# Side-chain replacements in a minibinder against a DUF4258 protein

The starting design is a 67-residue minibinder that lays three strands and a long loop against its target, a DUF4258 domain-containing protein from Eubacteriales.

Target sequence: MNELTLEQIISLATNTANIVMSAHANKQCLKREINAEDILETLLKGSIIEQYPTDFPFPSCLMLGFTSKHKPMHVCCAIGDNKLWIITAYYPTEEKWESDYKTRKAVKNNDLFIL

Starting binder sequence: QRIEDGNMTPRQRELAEAVVAALPDAIVRVIERKSPDADDNEEDIARWLFVEYREDGEPRSFIVDAN

Backbone model:
């Protein structure tokens, strides 16, 4: 089974030596003003909202958490080699997510056409 | 030894070459991940190196991530 569990994620995240930030994730967090404390809070107390069990080389998932100022954030992470790899993080918007920030909106890319 | 072609930065290629010089069995691949929130206006792709090799006949792997 290639799905991640909260127990696996929390077990690794309890010791921050197990957490590896990718160069991409570091760049995105700097750009988006996402601090490491909010990422850690999401890993420890957040919920898994999507699973990517076929991701290579390691299965990954998308987590929803909230900053200390109650702003929703998403963290994508993977588990492999006894490490928790942070792939990316961002602040989701209602452009692509329902107001619960865990349900994807259907893409509606139409201007009105005369049919 | 083998470095599979991909969109590597010069620093990543330098590291890949160092890895294959140090690990004769190593194969280095570029791994790309698109953001789960695939943005129509901006596309973010994470890239890192995935290294596979053998140590005492056992398969081993690790990730190299450099700017």
């Amino acid at each position: 089974m290639n799905e991640l569990t909260l127990e696996q994620i929390i077990s690794l995240a309890t010791n921050t030596a197990n957490i590896v930030m990718s160069a991409h994730a570091n760049k995105q967090c700097l750009k988006r003003e996402i601090n490491a404390e909010d990422i850690l809070e999401t890993l420890l107390k957040g919920s898994i909202i999507e699973q990517y069990p076929t991701d290579f080389p390691f299965p990954s998932c998308l987590m929803l958490g909230f900053t200390s100022k109650h702003k929703p954030m998403h963290v994508c992470c993977a588990i492999g080699d006894n490490k928790l790899w942070i792939i990316t993080a961002y602040y989701p918007t209602e452009e692509k997510w329902e107001s619960d920030y865990k349900t994807r909106k259907a893409v509606k890319n139409n201007d009105l056409f005369i049919l | 030894q083998r470095i599979e072609d991909g969109n590597m930065t010069p620093r990543q290629r330098e590291l890949a070459e160092a890895v294959v010089a140090a690990l004769p069995d190593a194969i280095v691949r570029v791994i790309e991940r698109k953001s789960p929130d695939a943005d129509d206006n901006e596309e973010d792709i994470a890239r890192w190196l995935f290294v596979e090799y053998r140590e005492d006949g056992e398969p081993r792997s690790f990730i190299v991530d450099a700017n």

The binder's first two strands cover target Asp55, Phe56, Pro57 and Ile87, and the loop between them reaches target Tyr52 and Tyr90. The third strand meets target Ala23, Phe58 and Trp85. However plausible they seem, all structures and binding effects here are computed, not measured.

Residues belong to the binder unless marked as the target's. Each trial is compared with the parent sequence, the best design up to that point.

## D65G

Asp65, on the third strand, rests against target Ser22 and hydrogen-bonds to the backbone of target Ala23. Does the D65G variant bind less well than the parent sequence?

Yes, it is predicted to bind less well. No reliable pose emerges, but glycine gives up the bonding side chain and may loosen the strand.

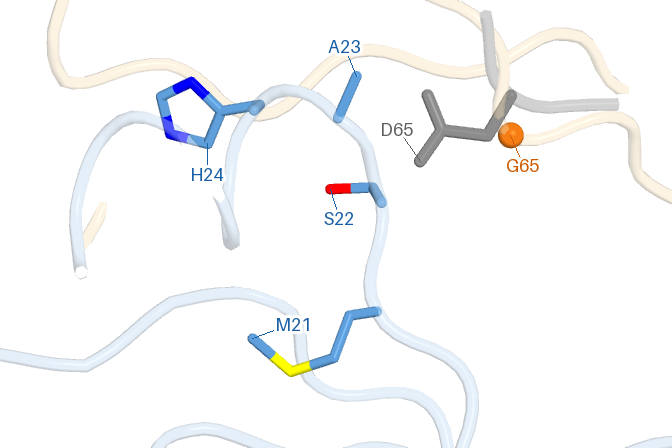
D65G beside target Ser22, Ala23 and His24, with the old side chain gray, the new residue orange and the target's residues blue. Here and below, any dashes link polar atoms that lie close in one sampled model; the text follows the consensus of the predictions, so the two can differ.

## I45W+I63L+D65L

Ile45 grazes target His24, Ile63 lies against target Phe58 and Trp85, and Asp65 bonds to target Ala23. Would I45W+I63L+D65L bind less well than the parent sequence?

Yes, weaker binding is expected. The binder's placement is too uncertain to implicate any one replacement.

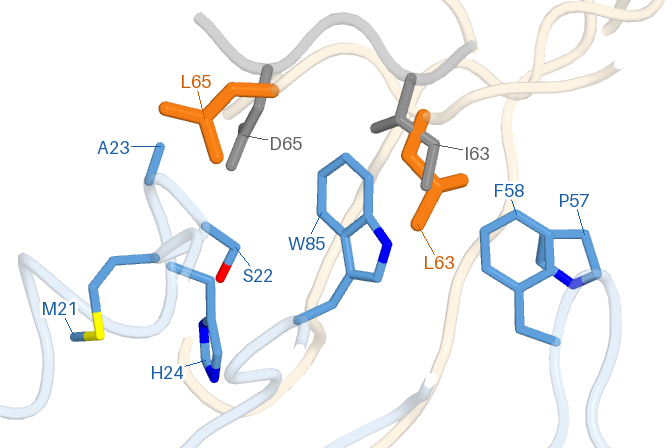
D65L and I63L with target Ala23, Phe58 and Trp85.

## D37N+F50Y+D65A

Asp37 touches target Tyr90 and hydrogen-bonds to target Trp97, Phe50 covers target Phe56 and Pro57, and Asp65 holds target Ala23. Can I order D37N+F50Y+D65A without worrying about losing binding?

No, predicted binding drops. Two negative charges disappear, but without a dependable pose the cause stays open.

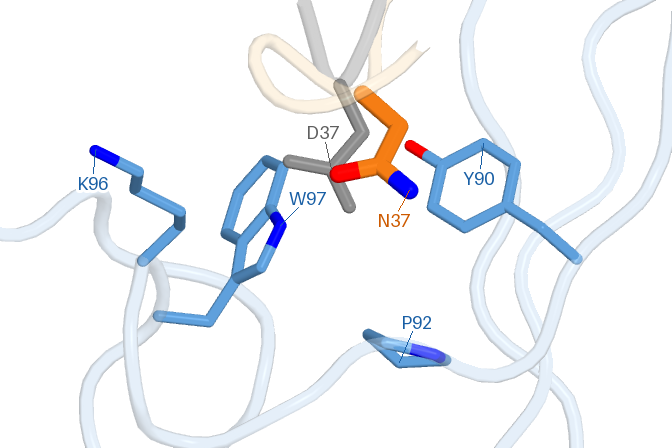
D37N with target Tyr90, Lys96 and Trp97.

## A38E

Ala38, in the loop, only brushes target Lys96. How does A38E affect the thermodynamic favourability of binding?

Computed favourability goes up, and A38E is carried forward. Glu38 makes no lasting contact, so the benefit may be indirect: Glu43 gains a backbone hydrogen bond to target Gln28 and a salt bridge to target Lys31, while Ile63 reaches target Pro57.

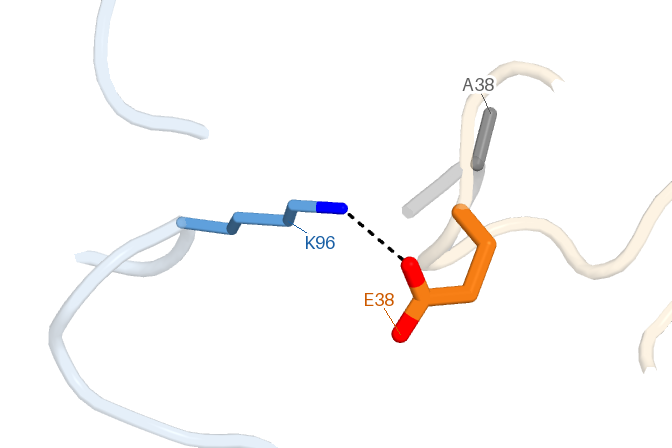
A38E beside target Lys96.

## V30P+I31G+R33K

On the first strand, Val30 has no steady partner and Ile31 leans on target Phe56. Arg33 touches target Ile87, pairs with target Asp55 and hydrogen-bonds to target Ser60. Does V30P+I31G+R33K leave binding intact?

Yes, and predicted binding improves greatly, so all three join the parent sequence. Lys33 keeps the salt bridge and adds packing against target Tyr52, while Pro30 and Gly31 skim target Phe56. Trp48 leaves target Ile87. The strand may fit better, though no replacement can be credited alone.

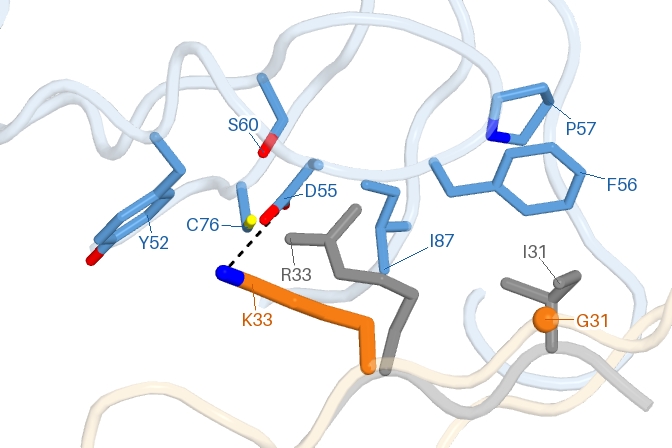
R33K and I31G with target Tyr52, Asp55, Phe56 and Ile87.

## D37A+E43K+I45M

Asp37 touches target Tyr90 and makes a backbone hydrogen bond to target Lys96, Glu43 makes one to target Gln28, and Ile45 grazes target His24. Does D37A+E43K+I45M bind less well than the parent sequence?

Yes, modelled binding is weaker. The binder shifts, bringing Met45 onto target Asp55, Phe56 and Pro57. Ala37 and Lys43 find no steady partners, and Asp44 loses its salt bridge to target Arg32, which suggests a poorly anchored loop.

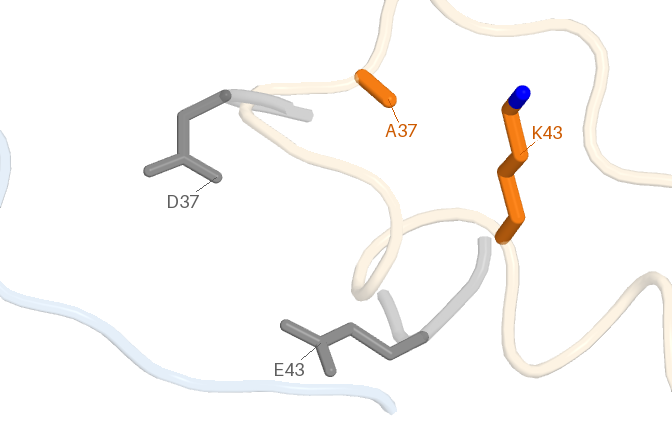
D37A and E43K, with the old binder laid onto the new pose.

## P30L+P36W+W48F

Pro30 skims target Phe56 and Trp48 meets target Pro57. Pro36 nestles among target Tyr52, Leu62, Cys76 and Tyr90, with a backbone hydrogen bond to target Arg104. Would P30L+P36W+W48F bind less well than the parent sequence?

Yes, far less well, by prediction. In a shifted pose, Phe48 gains neighbours, but Trp36 loses target Leu62 and Arg104, and Asp44 parts from target Arg32. Tryptophan may be too bulky for proline's niche, although its effect is not isolated.

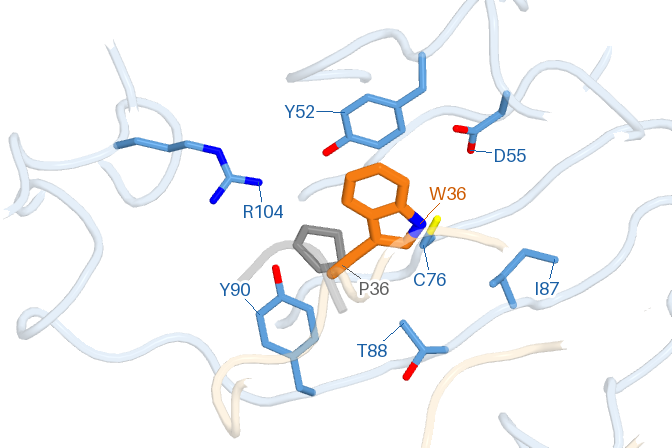
P36W with target Tyr52, Cys76, Tyr90 and Arg104.

## E38R

Glu38 now lies just within reach of target Lys96. Can I order E38R without worrying about losing binding?

Yes, predicted binding holds about steady, and the parent sequence keeps Glu38. Arg38 lies against target Arg104, where repulsion between like charges may offset the added packing.

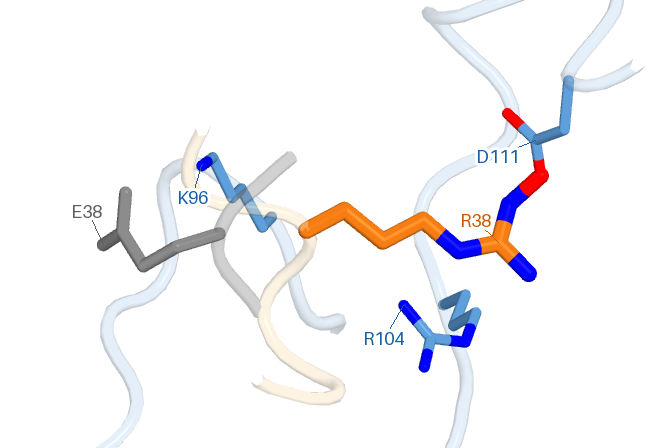
E38R with target Lys96, Arg104 and Asp111.

## P36V+A46S

Pro36 fills its niche by target Tyr52 and Leu62, and Ala46, on the second strand, sits against target His24. How does P36V+A46S affect the thermodynamic favourability of binding?

It is computed to go down. Val36 keeps proline's partners, but Ser46 leaves target His24 and the binder shifts, separating Asp44 from target Arg32 and Ile63 from target Trp85. New contacts from Glu32 to target Phe56 apparently cannot compensate.

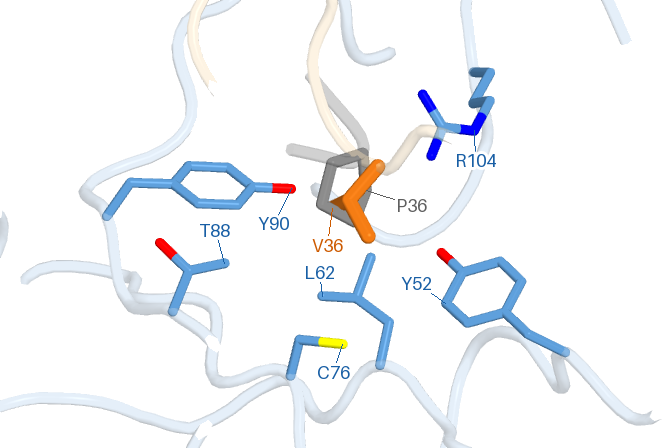
P36V with target Tyr52, Leu62, Cys76 and Tyr90.

## E32Q+S35A

Glu32 has no stable contact, and Ser35, in the loop, lightly touches target Thr88 and Tyr90. Does E32Q+S35A leave binding intact?

No, it impairs predicted binding. Gln32 stays unengaged and Ala35 settles against target Tyr90, but Pro36 loses target Tyr52, Cys76 and Arg104. Unseating the proline probably outweighs the gains nearby.

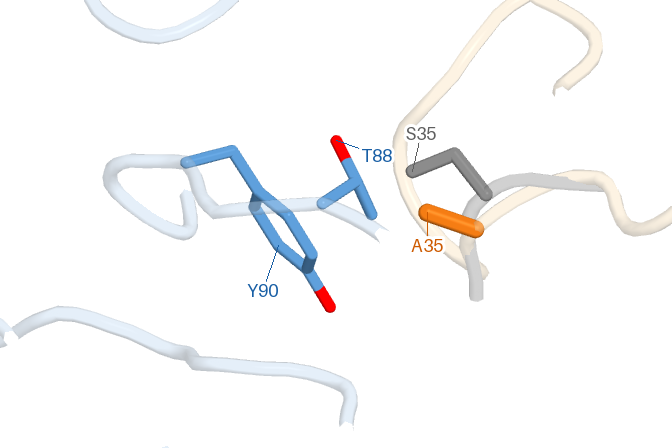
S35A with target Thr88 and Tyr90.

## E38A+E43D

Glu38 brushes target Lys96, and Glu43 has its backbone hydrogen bond to target Gln28. Does E38A+E43D bind less well than the parent sequence?

No, it is predicted to bind better, and both replacements are kept. The restored Ala38 still brushes target Lys96. Asp43 only grazes target His24, but Asp44 gains a hydrogen bond to that histidine. The shorter acid may position its neighbour better, though it is not tested alone.

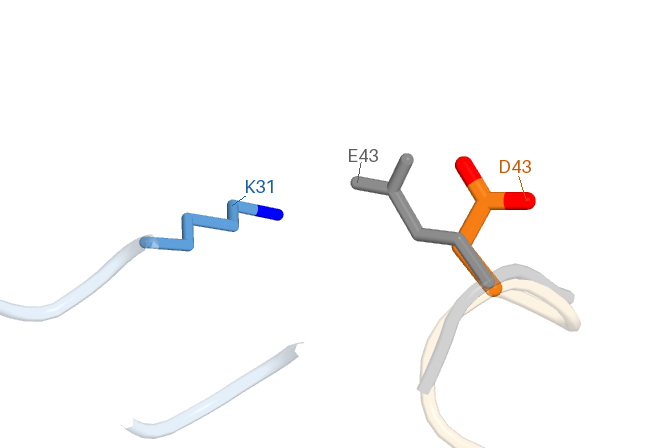
E43D near target Lys31.

## A46P

Ala46 sets its methyl group against target His24. Would the A46P variant bind less well than the parent sequence?

Yes, much weaker binding is expected. Pro46 keeps target His24 and adds target Ile87, so the contacts do not explain the drop. Proline lacks a backbone amide hydrogen and may disturb strand pairing here.

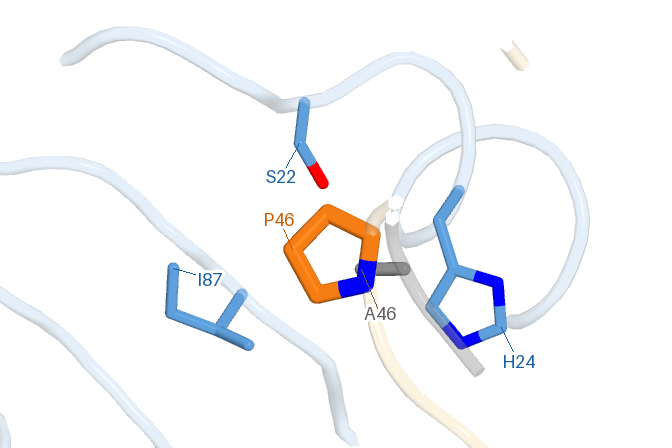
A46P with target Ser22, His24 and Ile87.

## A38G+I63Y+D65E

Ala38 skims target Lys96, Ile63 fits against target Pro57, Phe58 and Trp85, and Asp65 bonds to target Ala23. Can I order A38G+I63Y+D65E without worrying about losing binding?

No, predicted binding falls sharply. Two larger side chains might crowd the third strand's interface, but there is no trustworthy pose to confirm this.

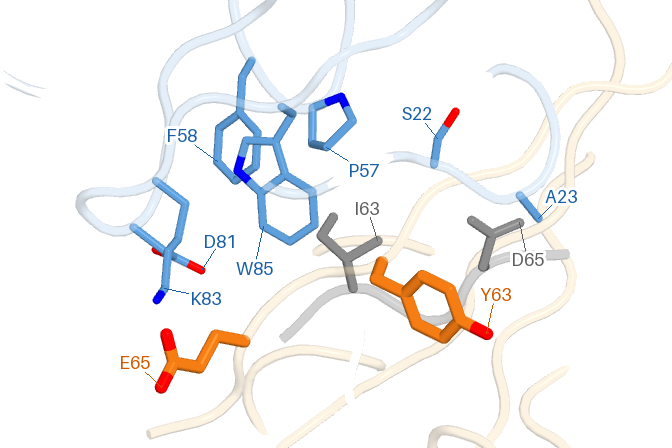
I63Y and D65E with target Ala23, Pro57, Phe58 and Trp85.

## S35L

Ser35 makes only glancing contact with target Thr88 and Tyr90. How does S35L affect the thermodynamic favourability of binding?

Computed favourability goes down steeply. Leu35 presses on target Thr88, while Pro36 loses target Tyr52 and Cys76, and Asp44 loses its bond to target His24. A bulky nonpolar group in place of serine probably distorts the loop.

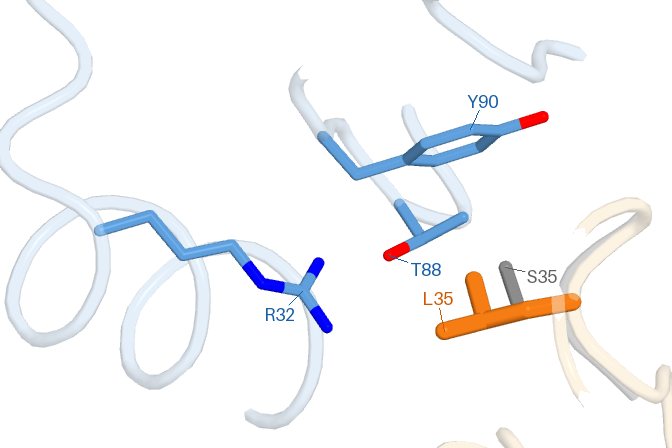
S35L with target Arg32, Thr88 and Tyr90.

## A38Y+D65A

Ala38 sits loosely by target Lys96, and Asp65 hydrogen-bonds to the backbone of target Ala23. Does A38Y+D65A leave binding intact?

Yes, modelled binding is essentially unchanged, and the parent sequence stays. Ala65 loses the hydrogen bond, while Tyr38 gains a backbone one to target Lys96. The effects may cancel, or alanine may simply suit the strand better than glycine does.

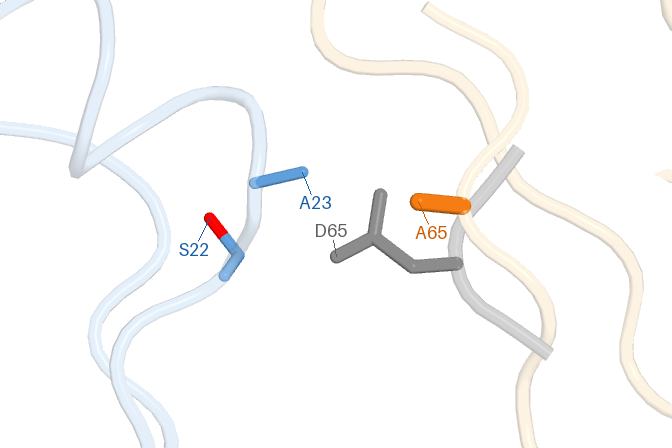
D65A with target Ser22 and Ala23.

## A46F+W48F

On the second strand, Ala46 meets target His24 and Trp48 meets target Pro57. Does A46F+W48F bind less well than the parent sequence?

Yes, predicted binding is weaker. Phe46 adds target Ser22 and Phe48 adds target Phe56, but Lys33 loses target Tyr52. The rings may gain their contacts at the expense of fit elsewhere.

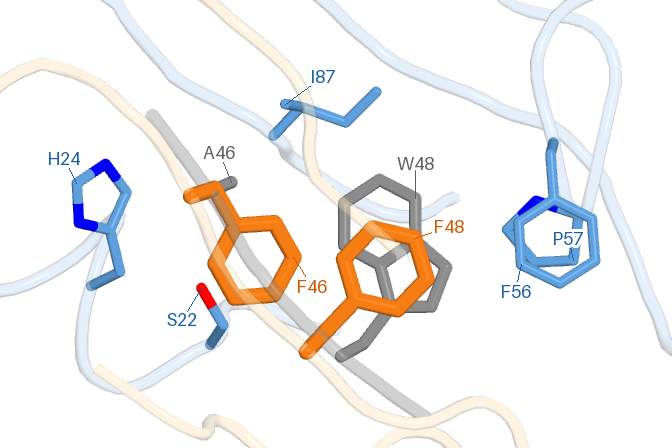
A46F and W48F with target Ser22, His24, Phe56 and Pro57.

## S35A+A46Y+D65E

Ser35 grazes target Thr88 and Tyr90, Ala46 touches target His24, and Asp65 bonds to target Ala23. Would S35A+A46Y+D65E bind less well than the parent sequence?

Yes, it is expected to bind less well. Ala35 skims target Thr88, Tyr46 adds target Ser22 and Ile87, and Glu65 keeps the hydrogen bond, so the contacts offer no clear explanation.

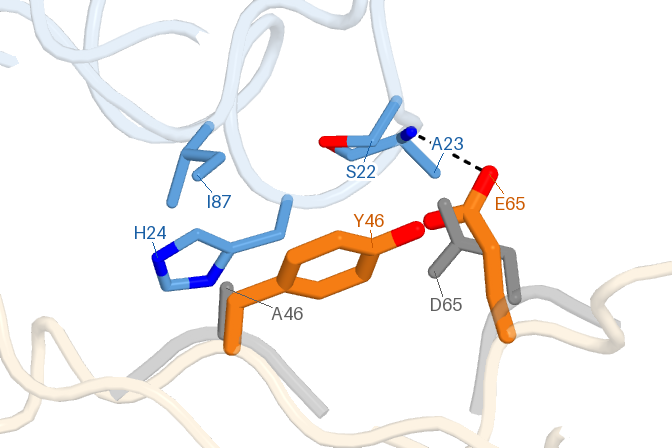
D65E and A46Y with target Ser22, Ala23, His24 and Ile87.

## What does this target want from a binder?

The best design is the starting sequence with V30P+I31G+R33K+E43D. It is predicted to bind far better than the start, through a confidently modelled interface.

Final binder sequence: QRIEDGNMTPRQRELAEAVVAALPDAIVRPGEKKSPDADDNEDDIARWLFVEYREDGEPRSFIVDAN

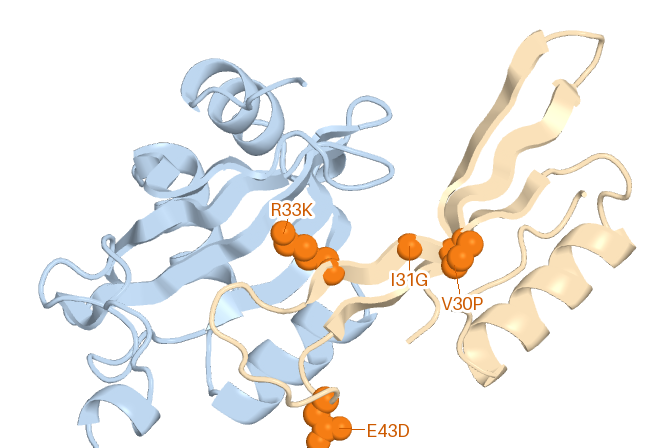
The final complex, with the target pale blue, the binder pale orange and side chains that differ from the start as orange spheres.

The predictions favor nonpolar cover for target Phe56, Pro57, Phe58 and Trp85, supplied by Trp48, Phe50 and Ile63, with Arg29 alongside. On the first strand, they favor Pro30 and Gly31 together with Lys33, whose positive charge pairs with target Asp55.

In the loop, they favor compact Pro36 against target Tyr52, Leu62 and Cys76, with small, polar Ser35 beside it and Asp37 against target Tyr90. Acidic side chains suit the nearby positive charges: Asp39 pairs with target Lys96, and Asp44 with target Arg32. Position 38 tolerates varied side chains. By target Ala23 and His24, the preference is for a small Ala46 and a hydrogen-bonding Asp65, though alanine is tolerated at 65 alongside Tyr38.

The predictions argue most directly against leucine at 35, proline at 46 and glycine at 65, each tested alone. Aromatic rings at 36, 46 and 63 also look unfavourable, but appear only in combinations. Extra local contacts tend not to pay when they disturb the packing of Pro36 or the salt bridge of Asp44.